# Antibody contacts with a TM2 domain-containing protein

A phenylalanine, the last of three clustered on one helix, sat where both chains of the starting antibody met their target, a TM2 domain-containing protein from Fibrobacter. All structures and binding outcomes here were predicted by computer, not measured.

Target sequence: MKKKSQLIAAILSLCFGLVGLDRFYLGYKGIGFFKLFTLGGLGILWVYDCKQICSGDLKPKDGDYA

Starting antibody Fv: VH: EVQLLESGGGLVQPGGSLRLTCATSGFTYSLYYMSWVRQAPGKGLEWVSSYFSLGDATYYADSVKGRFTISRDNSKSTLSLHMNSLRAEDSALYFCAKISYDPEDDEVSFSWGQGTLVTVSS VL: DIQMTQSPSTLSASVGDRVTITCRASQSIFPYLAWYQQKPGKAPKLLIYTAFFLDSGVPSRFSGSGSGTEFTLTISSLQPDDFATYYCQHLHVSSQTFGQGTKVEIK

Folding the sequences together gives this model.
């Protein structure tokens, strides 16, 4: 399995986190879908996820970052 | 396994009011989106109103704005739809629907109740 | 507002047939689309969300595709349990629109 990049996840979160593309990249299909319909949970989940990805606290579903 | 139970339907005159209630059984996650969707006999589905738990946001179809109010009762885990100035075209089976997110499994569940019937007739 | 138009309105088919239902939106809505199945006297049941994701427990003979304004629900080999009415839905936090429905009947 190819490991996920924290840098790519952060870029996806900053640029496309409102539609959940960061979560889809990291393997979190459920919350990704929820962010998609809800405009990043009205921006709230988007801001939370950006912080958690940049800090490294939000990791890929299937393991660590590359 | 989340079950939704609608109540409060009945027969009402035009211009009257009703309050529908949707009760959730089982565990309630903090992140969810609930809707009222109605279906007139022999007709298709029509969205009425929604509530989103994040920010307590509410949304309404244009056909019901100003007449219907959706609200949540925090103490009872229930969602209500206050319907005022009812018209014949509001007659329908009213379903409650919920989209909820389980953070432990990263799973989304869609649940629907069986509906409560509203009849607006003289 | 977004209009959703399904075609056909009614479809007659036999067990084993490949069935395709089309949903057309008045403007680009990808991927904000879901598909539901409804049987008489029952609540709708989700089949597909985000245009192409199959809900848990839904048989693999169901699939969704499309982008932009045109979306399809396909049943690869129709089974007796699949005779029902199908609805597409534009699903967004601030608004929802359903198509008018497609009734799939036994031929």

H: and L: mark the heavy and light chains, each numbered sequentially, and residues without a prefix belong to the target. Each trial was compared with the baseline, the best design up to that point.

## The hydrophobic face around Phe34 and Phe37

Trial 1 combined H:Leu54Gly, H:Phe110Val and L:Leu91Asn. In CDR-H2, H:Leu54 had packed against Gly41, Ile44 and Leu45, while H:Phe110 in CDR-H3 met Phe33 and L:Leu91 in CDR-L3 met Phe37. Predicted affinity fell sharply. The asparagine still reached Phe37, but the glycine only grazed Leu42 and the valine lost touch, so reduced hydrophobic coverage was the likely cause.

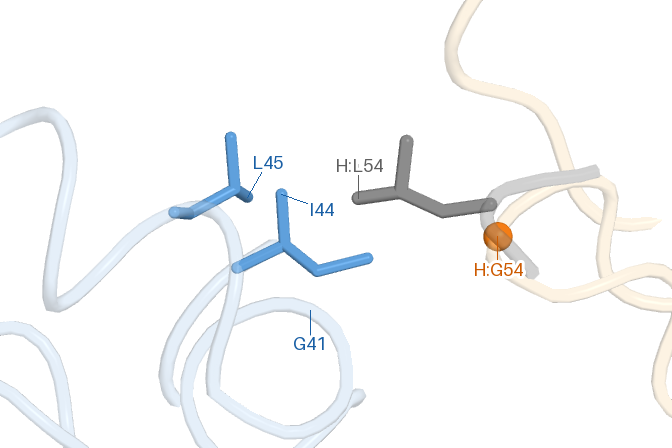
H:Leu54Gly beside Gly41, Ile44 and Leu45, with the old side chain gray, the new orange and target residues blue, as in all close-ups. Throughout, dashed lines are the polar contacts of just the one model drawn; the discussion ignores those that don't recur across predictions.

Trial 2 introduced H:Ala57Pro in CDR-H2 and L:His92Leu in CDR-L3, where the old residues had only brushed Leu42 and Phe37, respectively. The pair was predicted to strengthen binding and entered the baseline. Proline now packed against Leu42 and leucine against Leu39, plausibly burying more nonpolar surface.

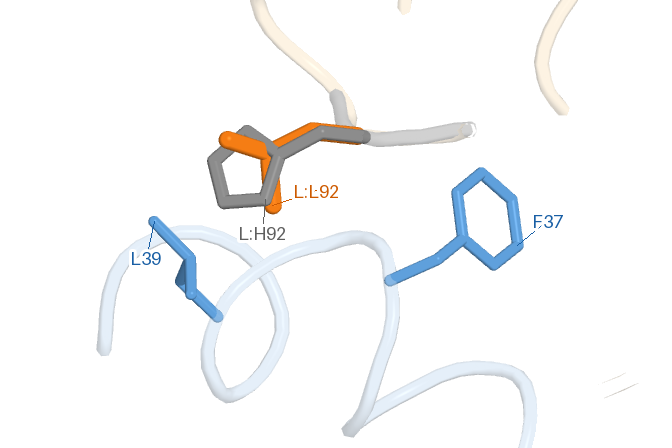
L:His92Leu with Phe37 and Leu39.

In trial 3, H:Tyr32Arg replaced a CDR-H1 residue that skimmed Phe34, and H:Ile99Thr replaced a CDR-H3 residue resting on Phe34 and Phe37. This was predicted to be harmful. Both new side chains merely grazed Phe34, and the smaller, polar threonine probably covered the aromatic rings less well.

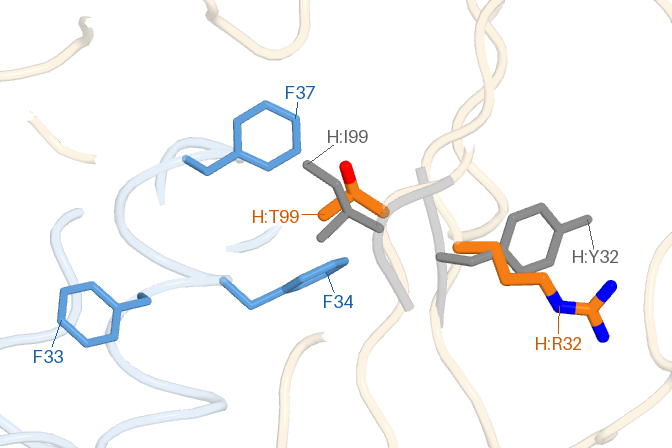
H:Ile99Thr and H:Tyr32Arg near Phe33, Phe34 and Phe37.

Trial 4 paired H:Leu31Ile, at a CDR-H1 contact with Phe34, and H:Pro57Met, at the Leu42 contact. Predicted affinity fell. Both contacts survived, although H:Leu54 lost Ile44. Side-chain shape or loop stiffness may have mattered.

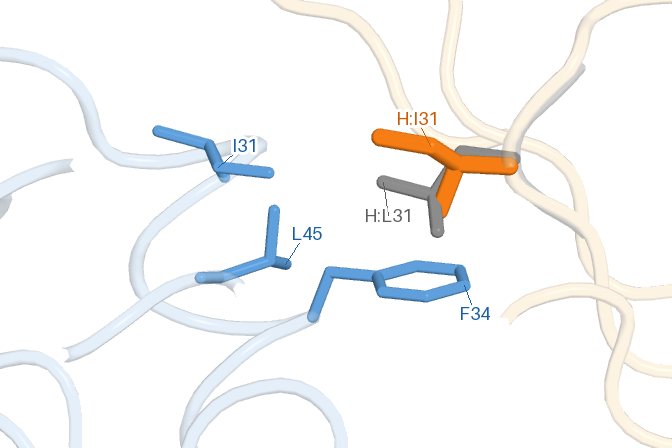
H:Leu31Ile with Ile31, Phe34 and Leu45.

## Leu36 and its helix

Trial 5 made H:Tyr59Thr and L:Tyr32Ser. The heavy-chain tyrosine had brushed Leu42, while the light-chain one, in CDR-L1, had packed against Leu36 and Phe37 and hydrogen-bonded to the Leu36 backbone. Binding was predicted to weaken greatly. Threonine made no lasting contact, and serine scarcely reached Leu36, probably being too short to preserve the packing or the hydrogen bond.

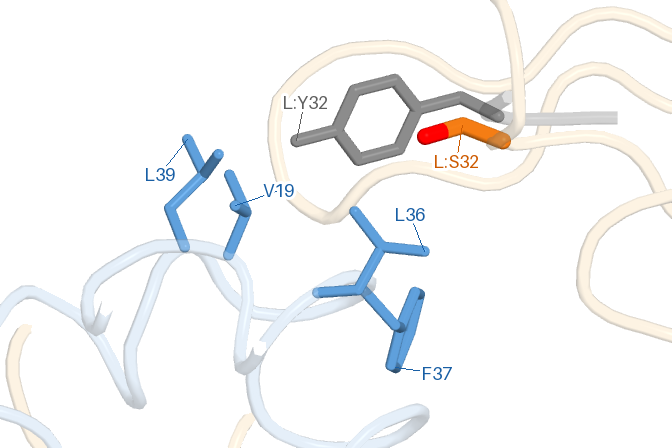
L:Tyr32Ser with Val19, Leu36, Phe37 and Leu39.

Trial 6 tested H:Tyr32His, at the fringe of Phe34, with H:Tyr101Phe in CDR-H3, where tyrosine lay against Gly30, Ile31 and Phe34. The replacements were predicted to be harmful. Both kept the same partners, so the contacts left this unexplained.

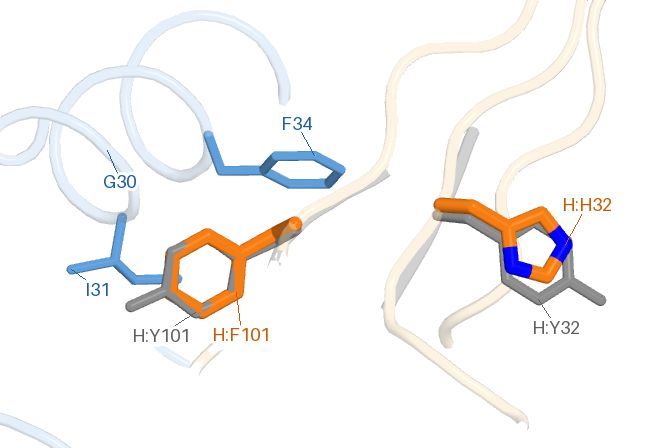
H:Tyr101Phe and H:Tyr32His near Gly30, Ile31 and Phe34.

Trial 7 altered CDR-L2 with L:Thr50Pro and L:Phe52Thr. The old threonine had touched Leu36, and the phenylalanine had no stable partner. Predicted affinity rose, and both were carried forward. Proline packed against Phe33, while L:Thr52 stayed clear of the target. The heavy chain gained some contacts and lost another, suggesting that the whole interface had resettled.

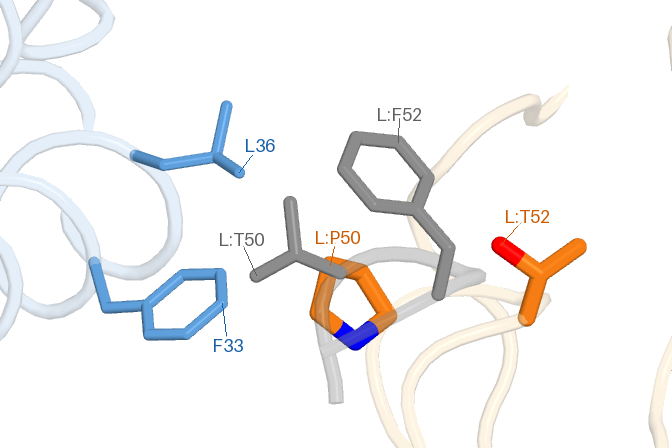
L:Thr50Pro and L:Phe52Thr near Phe33 and Leu36.

Trial 8 brought together H:Pro57Val, H:Ile99Phe and L:Tyr32Arg. The old residues touched Leu42, Phe37 and Leu36, respectively, the tyrosine also bonding to the backbone. The set was predicted to weaken binding. All those interactions persisted, and H:Phe99 added Phe34 while H:Val108 lost it. The larger ring may have crowded its neighbor.

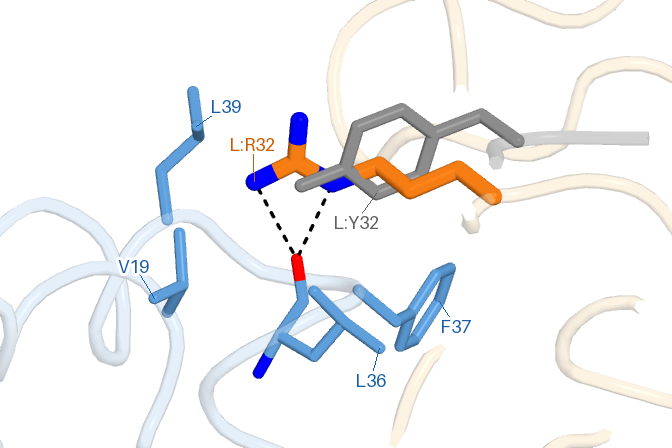
L:Tyr32Arg with Val19, Leu36, Phe37 and Leu39.

Trial 9 combined L:Tyr32Arg with L:Pro31Leu and the reversion L:Pro50Thr. L:Tyr32 and L:Pro31 had rested on Leu36, and L:Pro50 on Phe33. This combination was predicted to be helpful and became the baseline. Arginine, with its long stem and hydrogen-bond donors, kept both the Leu36 packing and the backbone bond. Threonine returned to Leu36, which the new leucine only grazed.

The gain may have arisen in CDR-H3, where H:Ile99 picked up Phe33 and Phe34 and H:Asp106 formed a salt bridge with Lys61. Since L:Tyr32Arg appeared in trials with opposite outcomes, its accompanying replacements evidently mattered.

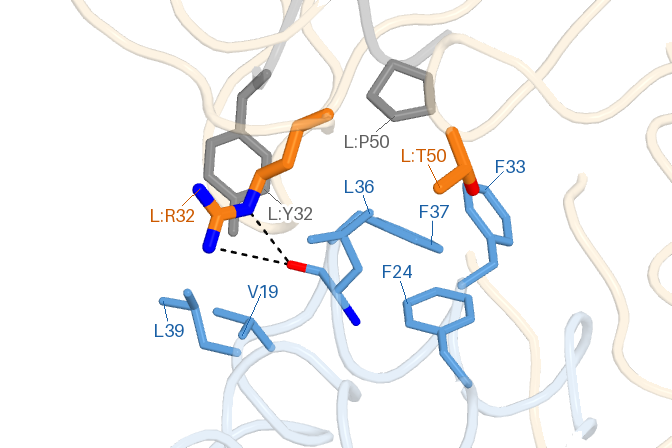
L:Tyr32Arg and L:Pro50Thr with Phe33, Leu36, Phe37 and nearby target residues.

## From Gly30 to the Leu39–Leu42 loop

Trial 10 made H:Leu31Val, at Phe34, and H:Phe52Tyr, whose CDR-H2 ring lay against Phe34, Thr38, Gly41 and Leu42. Predicted affinity fell. Both retained their partners, but H:Ile99 lost Phe37. The added hydroxyl may have suited this largely nonpolar patch poorly, or valine may have filled its space less well.

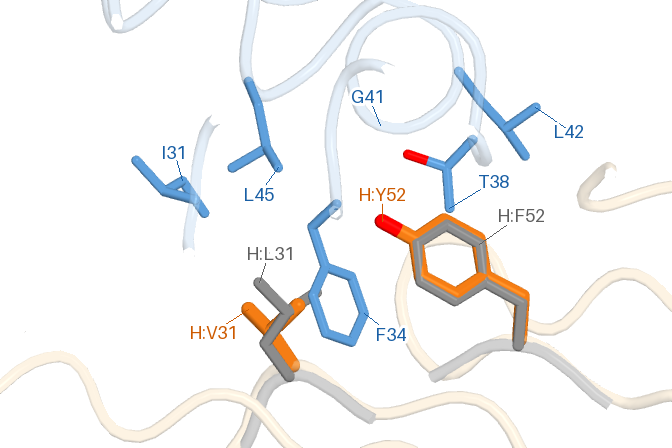
H:Phe52Tyr and H:Leu31Val with Phe34, Thr38, Gly41, Leu42 and nearby target residues.

Trial 11 paired L:Phe30Tyr in CDR-L1, where phenylalanine touched Val19 and Leu36, with L:Leu92His at the Leu39 contact. The changes were predicted to be harmless but brought no gain, and the baseline stood. Tyrosine lost contact, histidine held Leu39, and L:Arg32 gained Phe37. Leucine thus seemed dispensable at L:92 in this setting.

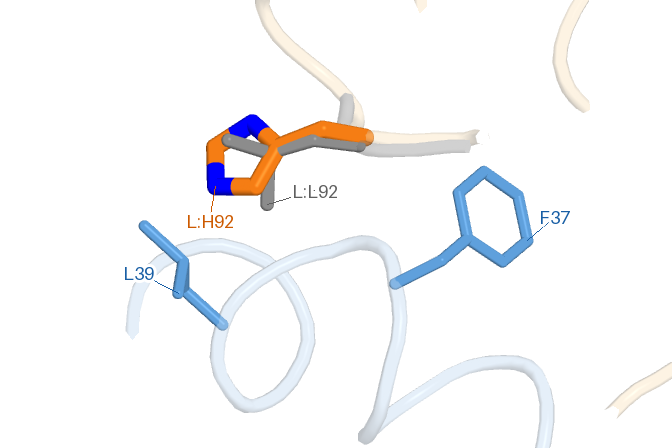
L:Leu92His with Phe37 and Leu39.

In trial 12, H:Tyr101Asn removed the ring covering Gly30, Ile31 and Phe34, and L:Arg32Lys replaced the residue bonded to the Leu36 backbone. Binding was predicted to weaken. Asparagine reached only Phe34, lysine packed against Leu36 without the hydrogen bond, and the Lys61 salt bridge vanished. Positive charge alone apparently did not reproduce arginine's interaction.

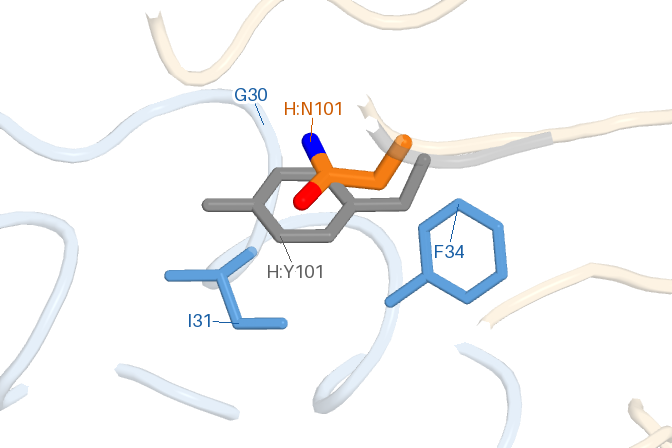
H:Tyr101Asn with Gly30, Ile31 and Phe34.

Trial 13 combined H:Phe52Asn, at the patch between Phe34 and Leu42, with L:Val93Pro in CDR-L3. Valine had touched Thr38 and formed a backbone-to-backbone hydrogen bond with Phe37. A large fall in affinity was predicted. Asparagine lost contact with the patch, and proline touched Phe37 without the bond, consistent with its lack of a backbone NH. Either loss could have been costly.

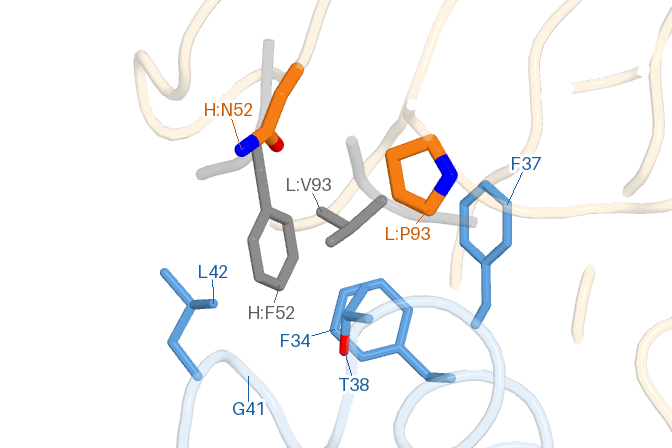
H:Phe52Asn and L:Val93Pro with Phe34, Phe37, Thr38, Gly41 and Leu42.

Trial 14 revisited two sites with H:Tyr101Ile, over Gly30, Ile31 and Phe34, and L:Val93Arg, beside Phe37 and Thr38. The pair was predicted to be very harmful. Yet isoleucine kept the same partners, and arginine retained valine's interactions while adding Leu42 packing and a bond to the Thr38 backbone. The Lys61 salt bridge disappeared, but the contacts hardly accounted for so large a drop.

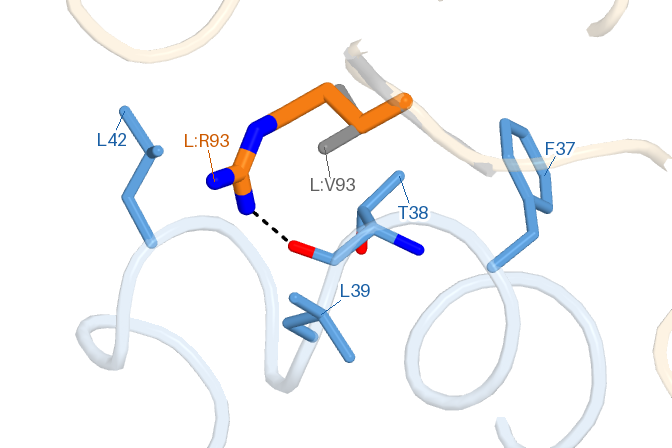
L:Val93Arg with Phe37, Thr38, Leu39 and Leu42.

## The flanks at Leu45 and Phe33

Trial 15 made H:Leu54Arg, H:Tyr59Trp and H:Phe110Glu. Leucine had packed against Leu45, tyrosine had skimmed Leu42, and phenylalanine had met Phe33. Predicted affinity fell. Arginine only brushed Leu42 and Ile44, tryptophan remained peripheral, and glutamate lost the target. Charged groups were probably poor partners for these hydrophobic surfaces.

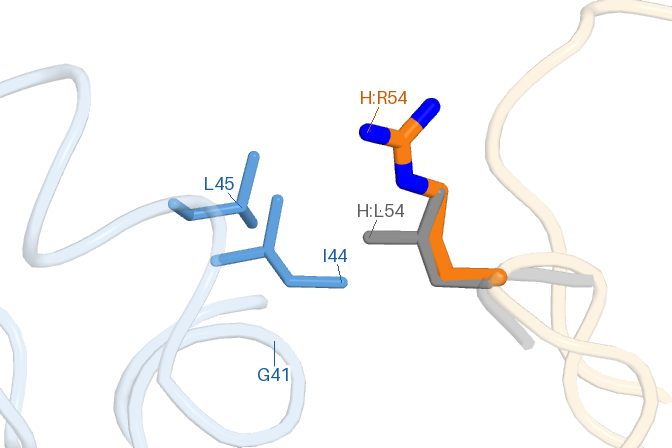
H:Leu54Arg with Gly41, Ile44 and Leu45.

Trial 16 joined H:Leu31Tyr, at Phe34, to H:Tyr101Phe, at Gly30, Ile31 and Phe34. This was predicted to weaken binding. H:Tyr31 added Leu45 while H:Leu54 shifted from it to Gly41 and Ile44, and H:Phe101 lost Gly30. The larger residue at H:31 perhaps redistributed the packing without improving it.

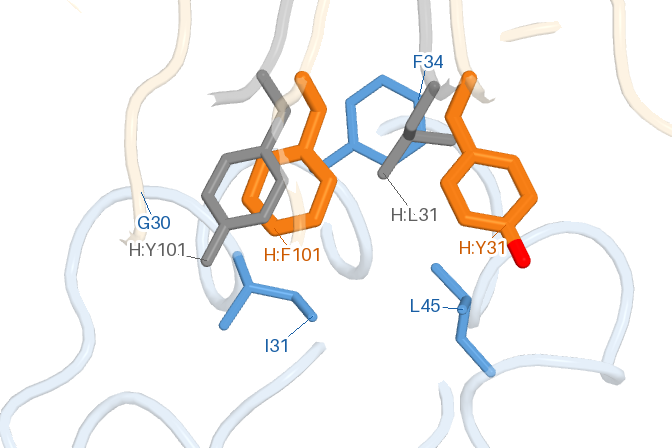
H:Tyr101Phe and H:Leu31Tyr with Gly30, Ile31, Phe34 and Leu45.

Trial 17 introduced H:Tyr32Arg, H:Phe110Met and L:Leu92Glu, where the old residues grazed Phe34, packed against Phe33 and rested on Leu39, respectively. Predicted affinity fell steeply. Arginine stayed marginal, methionine lost Phe33, and glutamate only skimmed Phe37 and Leu39. Lost packing and a charge beside nonpolar residues probably both contributed.

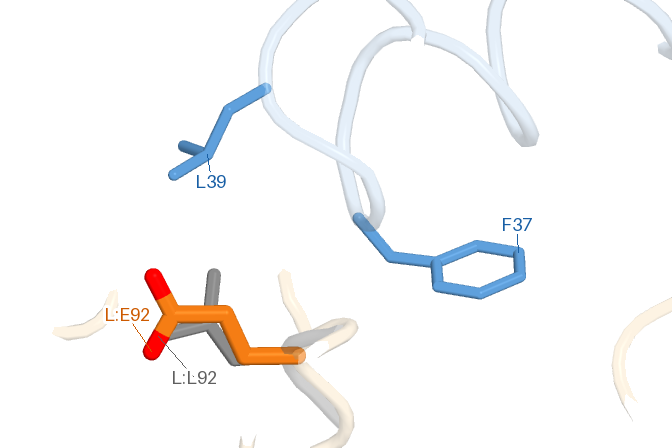
L:Leu92Glu with Phe37 and Leu39.

## The whole interface

The best design came from trial 9 and was predicted to bind much more strongly than the start, with a confidently modelled interface. It carried H:Ala57Pro, L:Pro31Leu, L:Tyr32Arg, L:Phe52Thr and L:His92Leu.

Final sequence: VH: EVQLLESGGGLVQPGGSLRLTCATSGFTYSLYYMSWVRQAPGKGLEWVSSYFSLGDPTYYADSVKGRFTISRDNSKSTLSLHMNSLRAEDSALYFCAKISYDPEDDEVSFSWGQGTLVTVSS VL: DIQMTQSPSTLSASVGDRVTITCRASQSIFLRLAWYQQKPGKAPKLLIYTATFLDSGVPSRFSGSGSGTEFTLTISSLQPDDFATYYCQHLLVSSQTFGQGTKVEIK

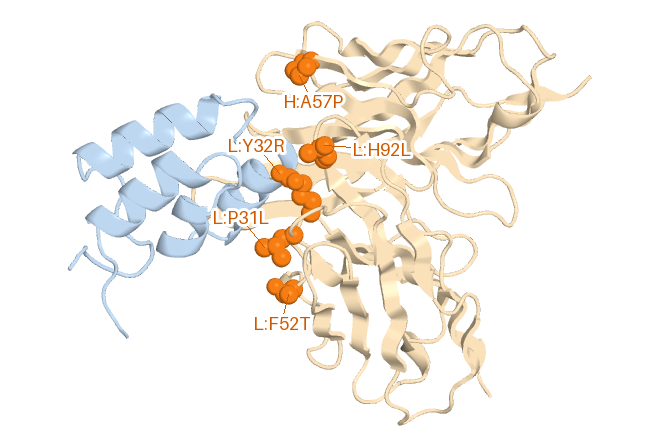
The final complex, with the target pale blue, the antibody pale orange and side chains differing from the start as orange spheres.

Because every trial changed several residues, preferences at single positions remained inferences. The predictions favored hydrophobic coverage of Phe33, Phe34 and Phe37, through aliphatic residues at H:31, H:99 and L:91, phenylalanine at H:52 and H:110, and tyrosine at H:101. Around Leu39, Leu42 and Leu45, they favored leucine or histidine at L:92, proline at H:57 and leucine at H:54.

The favored polar contacts mostly involved the target's backbone. Arginine or tyrosine at L:32 bonded to Leu36, and the backbone of L:Val93 bonded to Phe37. H:Asp106, never replaced, bonded to Lys29, Gly30 and Ile31 and paired with the charge of Lys61.

The predictions argued against shrinking the main hydrophobic side chains, placing charges at H:54, H:110 or L:92, and giving up the backbone bonds at L:32 or L:93. Extra contacts alone were no assurance of stronger predicted binding.